Scientist: The target is a HEAT repeat domain-containing protein from a Clostridiaceae bacterium, possibly just one domain of it: MFAVTVQKVEKWAQKKKINKLISKGLSSDNKEVRIAAISALGKCGDESAMHQLIGLLRDPDADIRCAVVEALGTMANPRSLEFVKQAMNNESDEKVREKAKWAVNQIREKIAKIEKE

The starting design is a 94-residue helical minibinder: SQKEIVEKQIEAIEELASKLENLPKPTKGHLYREVSKFEYLNYLLPKDSKAYKIAKKLLSKLEKLLETPFSKKKTYKTAKKVKKEIKKLKKKVN

The predicted pose of the binder on its target:
Amino acid sequence: MFAVTVQKVEKWAQKKKINKLISKGLSSDNKEVRIAAISALGKCGDESAMHQLIGLLRDPDADIRCAVVEALGTMANPRSLEFVKQAMNNESDEKVREKAKWAVNQIREKIAKIEKE
Amino acid sequence: SQKEIVEKQIEAIEELASKLENLPKPTKGHLYREVSKFEYLNYLLPKDSKAYKIAKKLLSKLEKLLETPFSKKKTYKTAKKVKKEIKKLKKKVN
């Protein structure tokens, strides 16, 4: 059994190995590896990455939910707006809720920029 | 309940479409907001339902509108179409 490390996740991110980030990074028993994979998927900006991140908005671990909303805010894909707003409205953890508010604002700013372009 | 969440999302879509029809200066931003609301609705709906098929068709029209230079006339026309078709969608959910 080969352990997945943060360094492997970073290498996969550089090479845009989205399938490995999903199949090996997100499924890791190691929380730090999972968070690194979430961050990497957010930076890729891929529609597939967006859908994977949306699927994690209901993760039972607040640290994972916080990483997910941050990644969606970093990606700022307008199509995720309603999902992040719903996550913010339903979130019980204060830290996660504040990060979700930030993410909503990032996505709204992206939409406003597109409007003026 | 899932049904209540779906009904609230449909109402939000209809409400924004009505606002678009009456806005003196609609924007691509308004279109992106509708797209996002349809994406969430499609996430909630069973993929083999008639409601999903209607919602997906409307989403496709909005997406095509976003791929072209902004048109106020086409935006109003699409908003009117959304309002008309969302009534059919409400019936398929109920």

How does it sit?

Colleague: All structures and outcomes here are computed predictions, not measurements. The binder's second helix lies against the target's helical stretch from Pro78 to Gln86. Binder Glu39, along with Glu63 from the third helix, forms salt bridges with target Arg79, while Val35 and Ser36 pack against it. Ser36 also hydrogen-bonds to the backbone of target Glu82, whose side chain pairs with binder Lys37. Binder Tyr40 and Tyr43 cover target Phe83, and Tyr32 rests on target Pro78 and Ile114.

Scientist: What happens with binder Glu67 to Lys and Ile86 to Ala?

Colleague: That candidate comes out ahead in the prediction and becomes the current lead. Neither position, in the third and fourth helices respectively, touches the target steadily before or after, so contacts don't explain the gain.

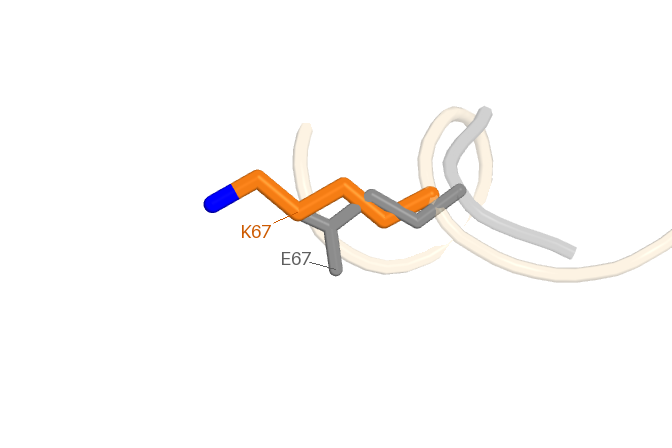
Glu67 to Lys, with no target residue near enough to draw; close-ups show old side chains in gray, new ones in orange and target residues in blue. Dashes in these pictures mark polar contacts in a single prediction; a bond that most other predictions lack is treated as absent in the text.

Scientist: And Lys37 to Asn with Glu39 to Ile, in the binder's second helix?

Colleague: Computed binding goes down sharply, and the model finds no reliable placement. Lys37 pairs with target Glu82, though it also sits near the like-charged Lys85. Glu39 pairs with target Arg79 and packs on Phe83. Neutral replacements cannot make those salt bridges, a plausible cause, though their shares can't be separated.

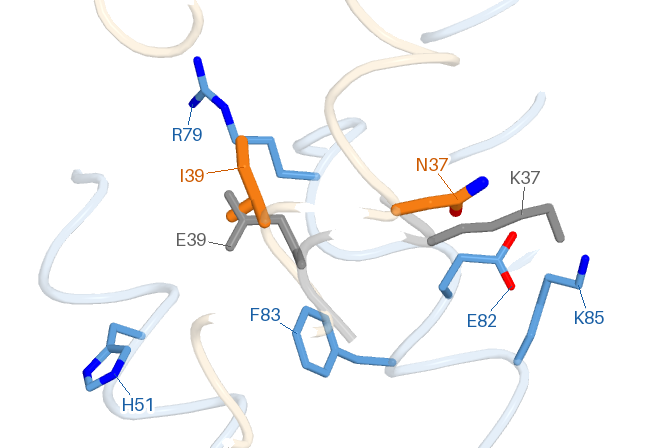
Glu39 to Ile and Lys37 to Asn, with target Arg79, Glu82, Phe83 and Lys85.

Scientist: What about Glu39 to Asp with Tyr40 to Gln?

Colleague: It ranks far lower, with no dependable pose. Asp keeps the charge but is a carbon shorter, so it may not reach target Arg79 as Glu does. Gln lacks the broad ring that Tyr40 lays across target Glu82, Phe83 and Gln86.

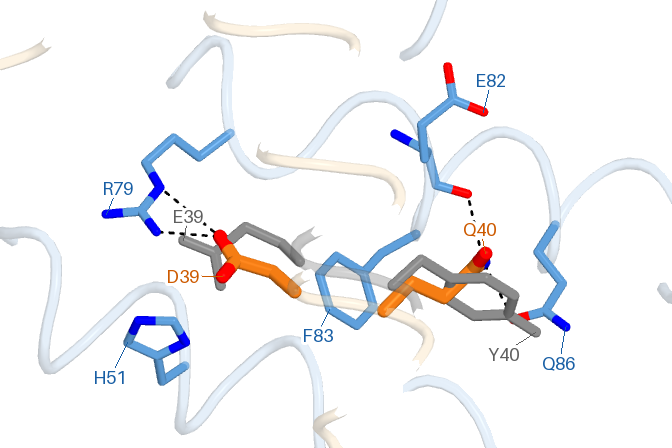
Tyr40 to Gln and Glu39 to Asp, with target Arg79, Glu82, Phe83 and Gln86.

Scientist: Suppose Val35 and Glu63 both go to Trp.

Colleague: The calculation disfavors that. Both rings pack against target Arg79, but position 63 gives up its salt bridge to it. Binder Ser36 gains packing on target Leu81 and Glu82, while binder Gln9 loses Glu82 and Thr27 loses Glu115. Extra bulk around the arginine seems a poor trade for an opposite charge.

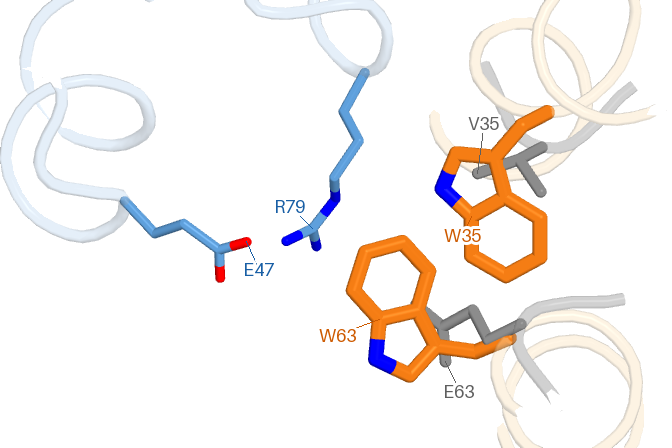
Glu63 to Trp and Val35 to Trp, with target Glu47 and Arg79.

Scientist: How about Arg33 to Tyr, Ser36 to Asn, Tyr43 to Ala and Glu63 to Asn?

Colleague: By the model, it is much less likely to bind, and its placement is uncertain. In the current lead, Ser36 hydrogen-bonds to the backbone of target Arg79, Leu81 and Glu82, a close fit that Asn may crowd. The candidate also drops the ring of Tyr43 from target Phe83 and the charge that pairs Glu63 with Arg79. Any relief from removing Arg33, near the like-charged target Arg108, doesn't appear to compensate.

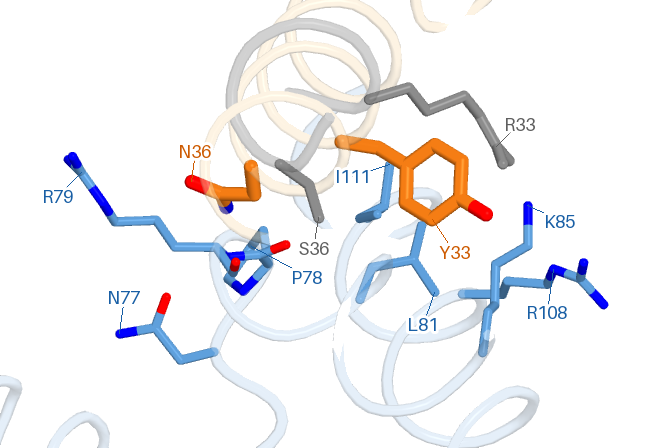
Ser36 to Asn and Arg33 to Tyr, overlaid on the earlier design's pose, with target Arg79, Leu81, Arg108 and Ile111.

Scientist: Take Gln9 to Thr, Ser36 to Asp, Glu39 to Arg and Glu63 to Ala.

Colleague: That falls far behind in the prediction, without a settled pose. Both acidic partners of target Arg79 are gone, and Arg39 would probably repel it. Asp36 lacks serine's hydrogen-bond-donating hydroxyl, and Thr9, in the first helix, is shorter than the Gln that touches target Glu82. No single substitution can be blamed.

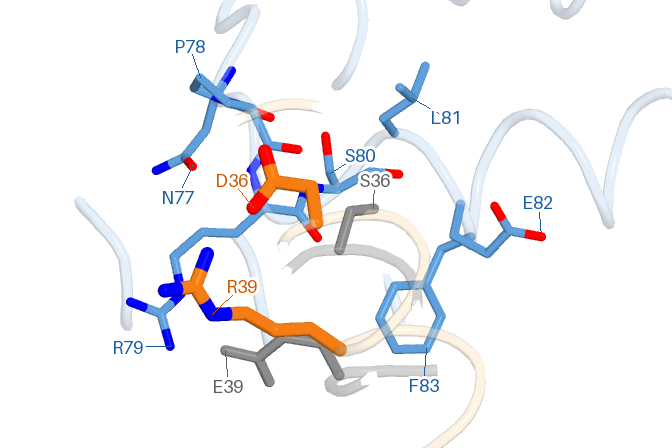
Ser36 to Asp and Glu39 to Arg, overlaid on the earlier design's pose, with target Arg79, Leu81, Glu82 and Phe83.

Scientist: What does Gln9 to Arg with Ser36 to Asn do?

Colleague: It is strongly disfavored by the calculation, which can't place it reliably. Arg9 might seem a good partner for target Glu82, and the acids around Arg79 remain. Since Asn36 recurs, I suspect the space against the target's backbone suits only a small side chain, though Arg9 may contribute.

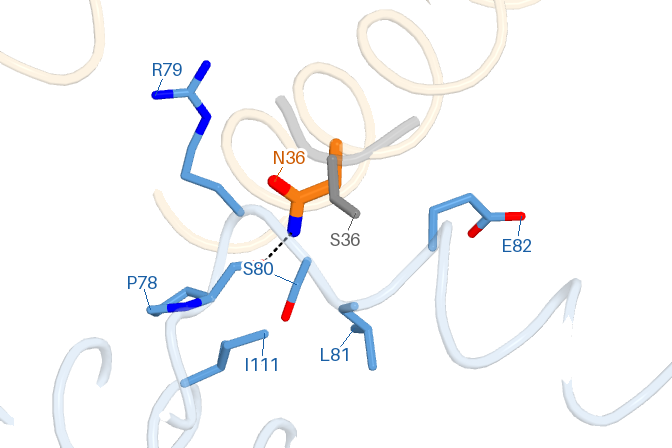
Ser36 to Asn, with target Arg79, Ser80, Leu81 and Glu82.

Scientist: And Glu39 to Asp with Tyr40 to His?

Colleague: Computed binding drops steeply, and no trustworthy pose emerges. His keeps a ring for target Phe83, but a smaller, more polar one than Tyr. Asp39 is shared with the Gln40 candidate, so its shorter reach toward target Arg79 could account for both results.

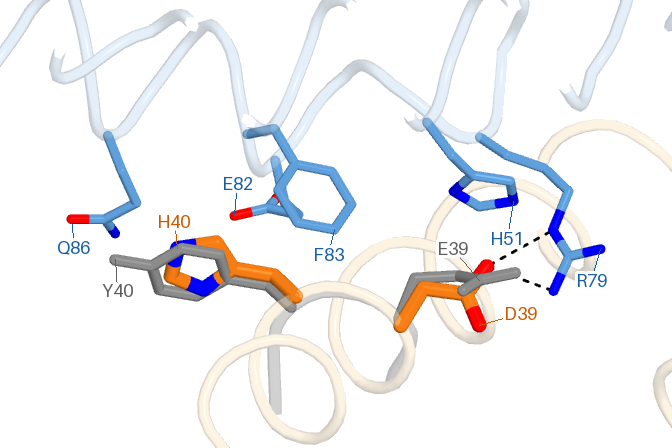
Tyr40 to His and Glu39 to Asp, with target Arg79, Glu82, Phe83 and Gln86.

Scientist: What of Tyr32 to Phe, Arg33 to Ile, Glu39 to His and Tyr40 to Ser?

Colleague: This ranks much lower, and the model is unsure where it sits. Phe32 could in principle still cover target Pro78 and Ile114, and Ile33 removes a positive charge near Arg108. The likelier costs are His39, with no negative charge for target Arg79, and Ser40, too small to cover Phe83.

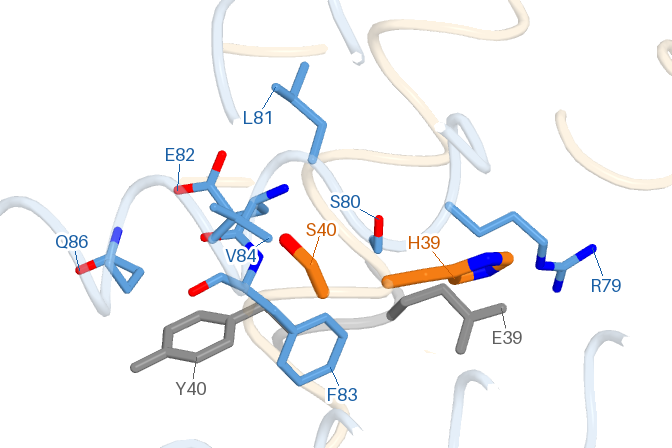
Tyr40 to Ser and Glu39 to His, overlaid on the earlier design's pose, with target Arg79, Glu82, Phe83 and Gln86.

Scientist: How do Ala17 to Met and Val35 to Ile fare?

Colleague: The pair is favored by the calculation and gives us a new lead. Met17, in the first helix, stays clear of the target, as Ala does. Ile35 only grazes target Arg79 where Val packs on it, but binder Tyr32 now packs there too. Binder Gln9 loses its contact with target Glu82, Lys37 its salt bridge to Glu82, and Thr27 its hydrogen bond to Glu115, so those look dispensable. A subtle repacking around Arg79 may help, but the contacts give no clear reason.

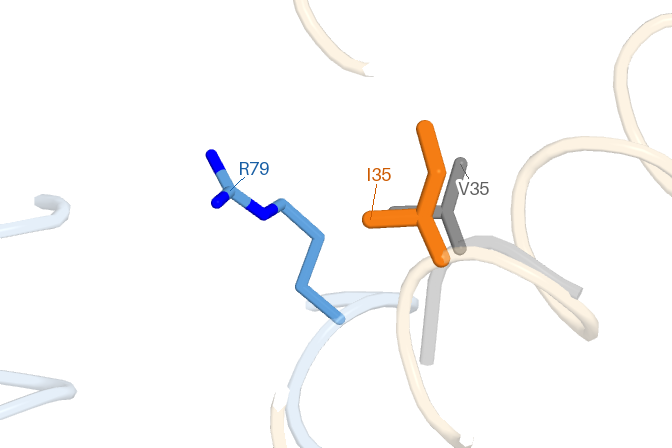
Val35 to Ile, with target Arg79.

Scientist: What about Ser18 to Asp and Ile54 to Lys?

Colleague: The candidate ranks about level, so the current lead stays. These binder positions, in the first and third helices, make no lasting target contact in either form. Elsewhere, binder Thr27 regains its hydrogen bond to target Glu115 and Lys28 packs on Ile114, while binder Arg33 loses a salt bridge to Glu115 and nears Arg108. Those shifts may cancel.

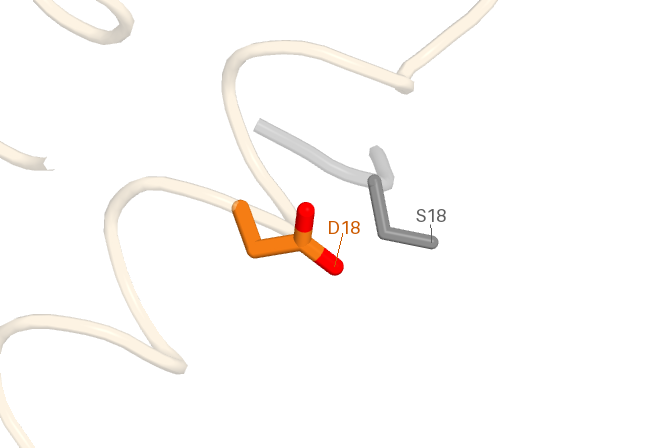
Ser18 to Asp, with the old binder overlaid on the new pose and no target residue near enough to draw.

Scientist: And Lys28 to Glu, Glu39 to Asn, Tyr43 to Arg and Leu44 to Trp?

Colleague: It comes out far behind in the prediction, with no convincing placement. In the current lead, Glu39 hydrogen-bonds to target His51 besides engaging Arg79 and Phe83, and Tyr43 packs on target Ile54 and Phe83. Asn39 loses charge and reach, and Arg43 would bring a charge to a hydrophobic patch. Lys28 and Leu44 only brush target Ile114 and Arg58 respectively, though their replacements could matter too.

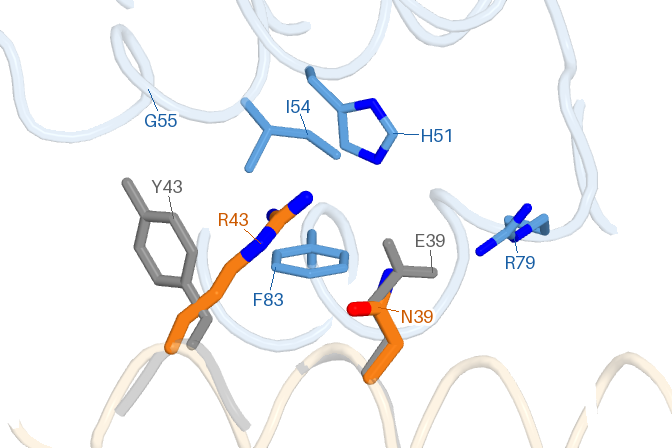
Tyr43 to Arg and Glu39 to Asn, overlaid on the earlier design's pose, with target His51, Ile54, Arg79 and Phe83.

Scientist: What comes of Ile13 to Met with Lys61 to Tyr?

Colleague: Computed binding goes down. Both positions, in the first and third helices, stay off the target. Binder Ile35 gains packing on target Arg79 and Thr27 loses packing on Glu115, which hardly explains the decline.

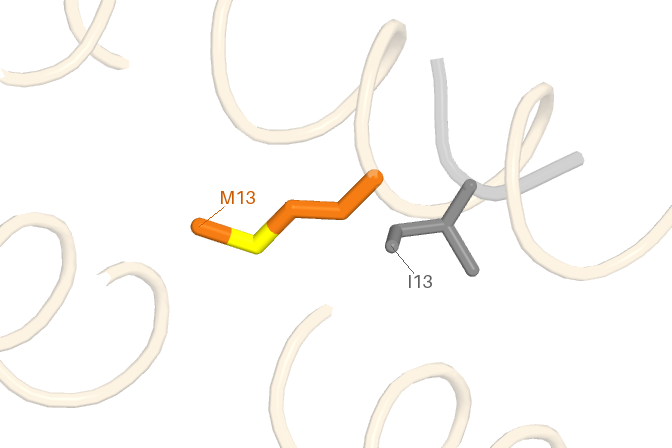
Ile13 to Met, with the old binder overlaid on the new pose and no target residue near enough to draw.

Scientist: Consider Ser18 to Asp, Glu34 to Tyr, Ala55 to Ser and Lys72 to Arg.

Colleague: That is more likely to bind, by the model, and takes over as the current lead. There is one substitution in each helix, and none contacts the target steadily before or after. Binder Thr27, in a loop, recovers its hydrogen bond to target Glu115, but it also does so in the level-ranking Asp18 candidate. Any benefit is probably indirect and can't be assigned to one substitution.

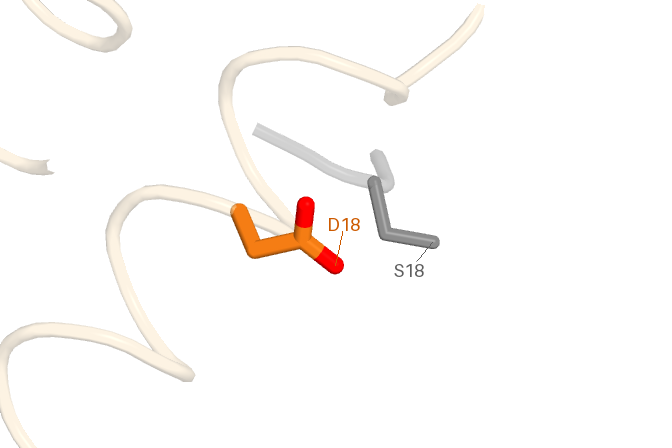
Ser18 to Asp, with the old binder overlaid on the new pose and no target residue within drawing range.

Scientist: And Ile13 to Met with Lys90 to Arg?

Colleague: Computed binding is essentially unchanged, and the current lead stands. Neither position engages the target, and the fourth helix keeps its charge at 90. Binder Tyr43 adds packing on target Ile54 without evident benefit. Met13 therefore doesn't always bring a decline.

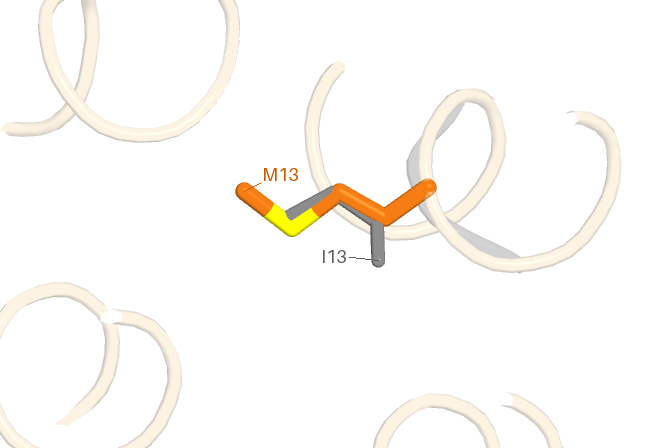
Ile13 to Met, with no target residue near enough to draw.

Scientist: What about Gly29 to Ser, Ile35 to Met, Tyr43 to Lys and Leu44 to Ala?

Colleague: The calculation disfavors it heavily. Ser29 packs on target Glu115, where Gly makes a backbone hydrogen bond. Met35 loses hold of target Arg79, and Ala44 loses a light touch on Arg58. Lys43 still meets target Phe83, but with a flexible, charged chain in place of a ring. Binder Tyr32 and Glu63 also stop packing on Arg79, and Arg33 leaves target Ile111, suggesting a broadly loosened interface.

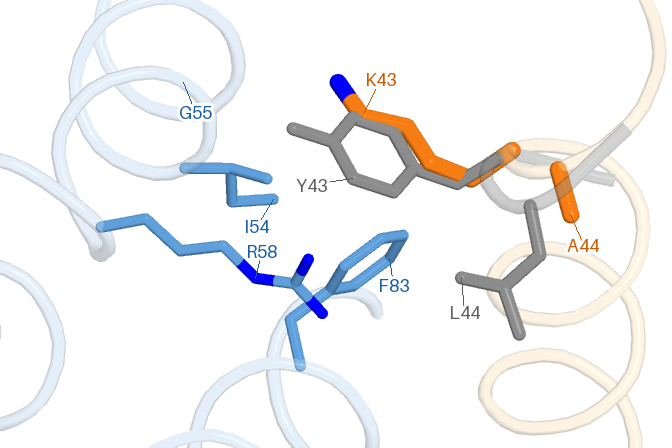
Tyr43 to Lys and Leu44 to Ala, with target Ile54, Gly55, Arg58 and Phe83.

Scientist: Which design is best overall?

Colleague: The one carrying Ala17 to Met, Ser18 to Asp, Glu34 to Tyr, Val35 to Ile, Ala55 to Ser, Glu67 to Lys, Lys72 to Arg and Ile86 to Ala. It ranks far higher than the start, with a confidently predicted interface, though only position 35 among these touches the target.

Its sequence is: SQKEIVEKQIEAIEELMDKLENLPKPTKGHLYRYISKFEYLNYLLPKDSKAYKISKKLLSKLEKLLKTPFSRKKTYKTAKKVKKEAKKLKKKVN

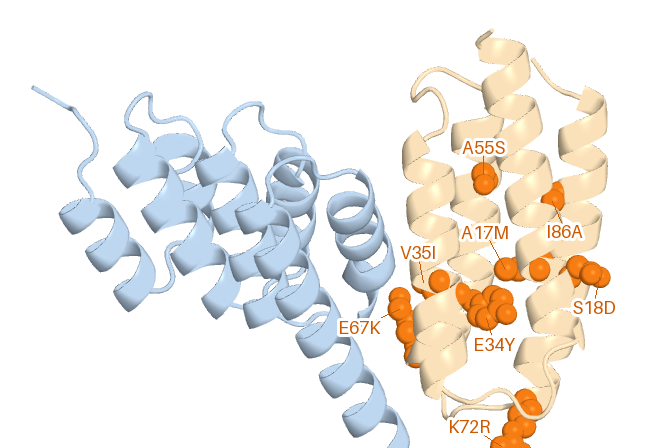
The final complex, with the target in pale blue, the binder in pale orange and side chains that differ from the start as orange spheres.

Scientist: So what does this target want from a binder?

Colleague: The predictions favor surrounding target Arg79 with long acidic side chains at binder 39 and 63, a compact branched hydrophobe at 35, and Tyr32, which also covers target Pro78 and Ile114. They favor a small hydroxyl, Ser36, against the target's backbone, and aromatic rings at 40 and 43 over Phe83. At the edge, binder Thr27 and the backbone of Gly29 hydrogen-bond to target Glu115, and Arg33 packs on Leu81 and Ile111.

Substitutions always come in groups here, so individual roles are inferred. Still, the predictions argue against shortening, neutralizing or reversing the acid at 39, removing the one at 63, enlarging Ser36, or trading the tyrosines at 40 and 43 for smaller or charged residues. They favor keeping that core and varying the positions around it.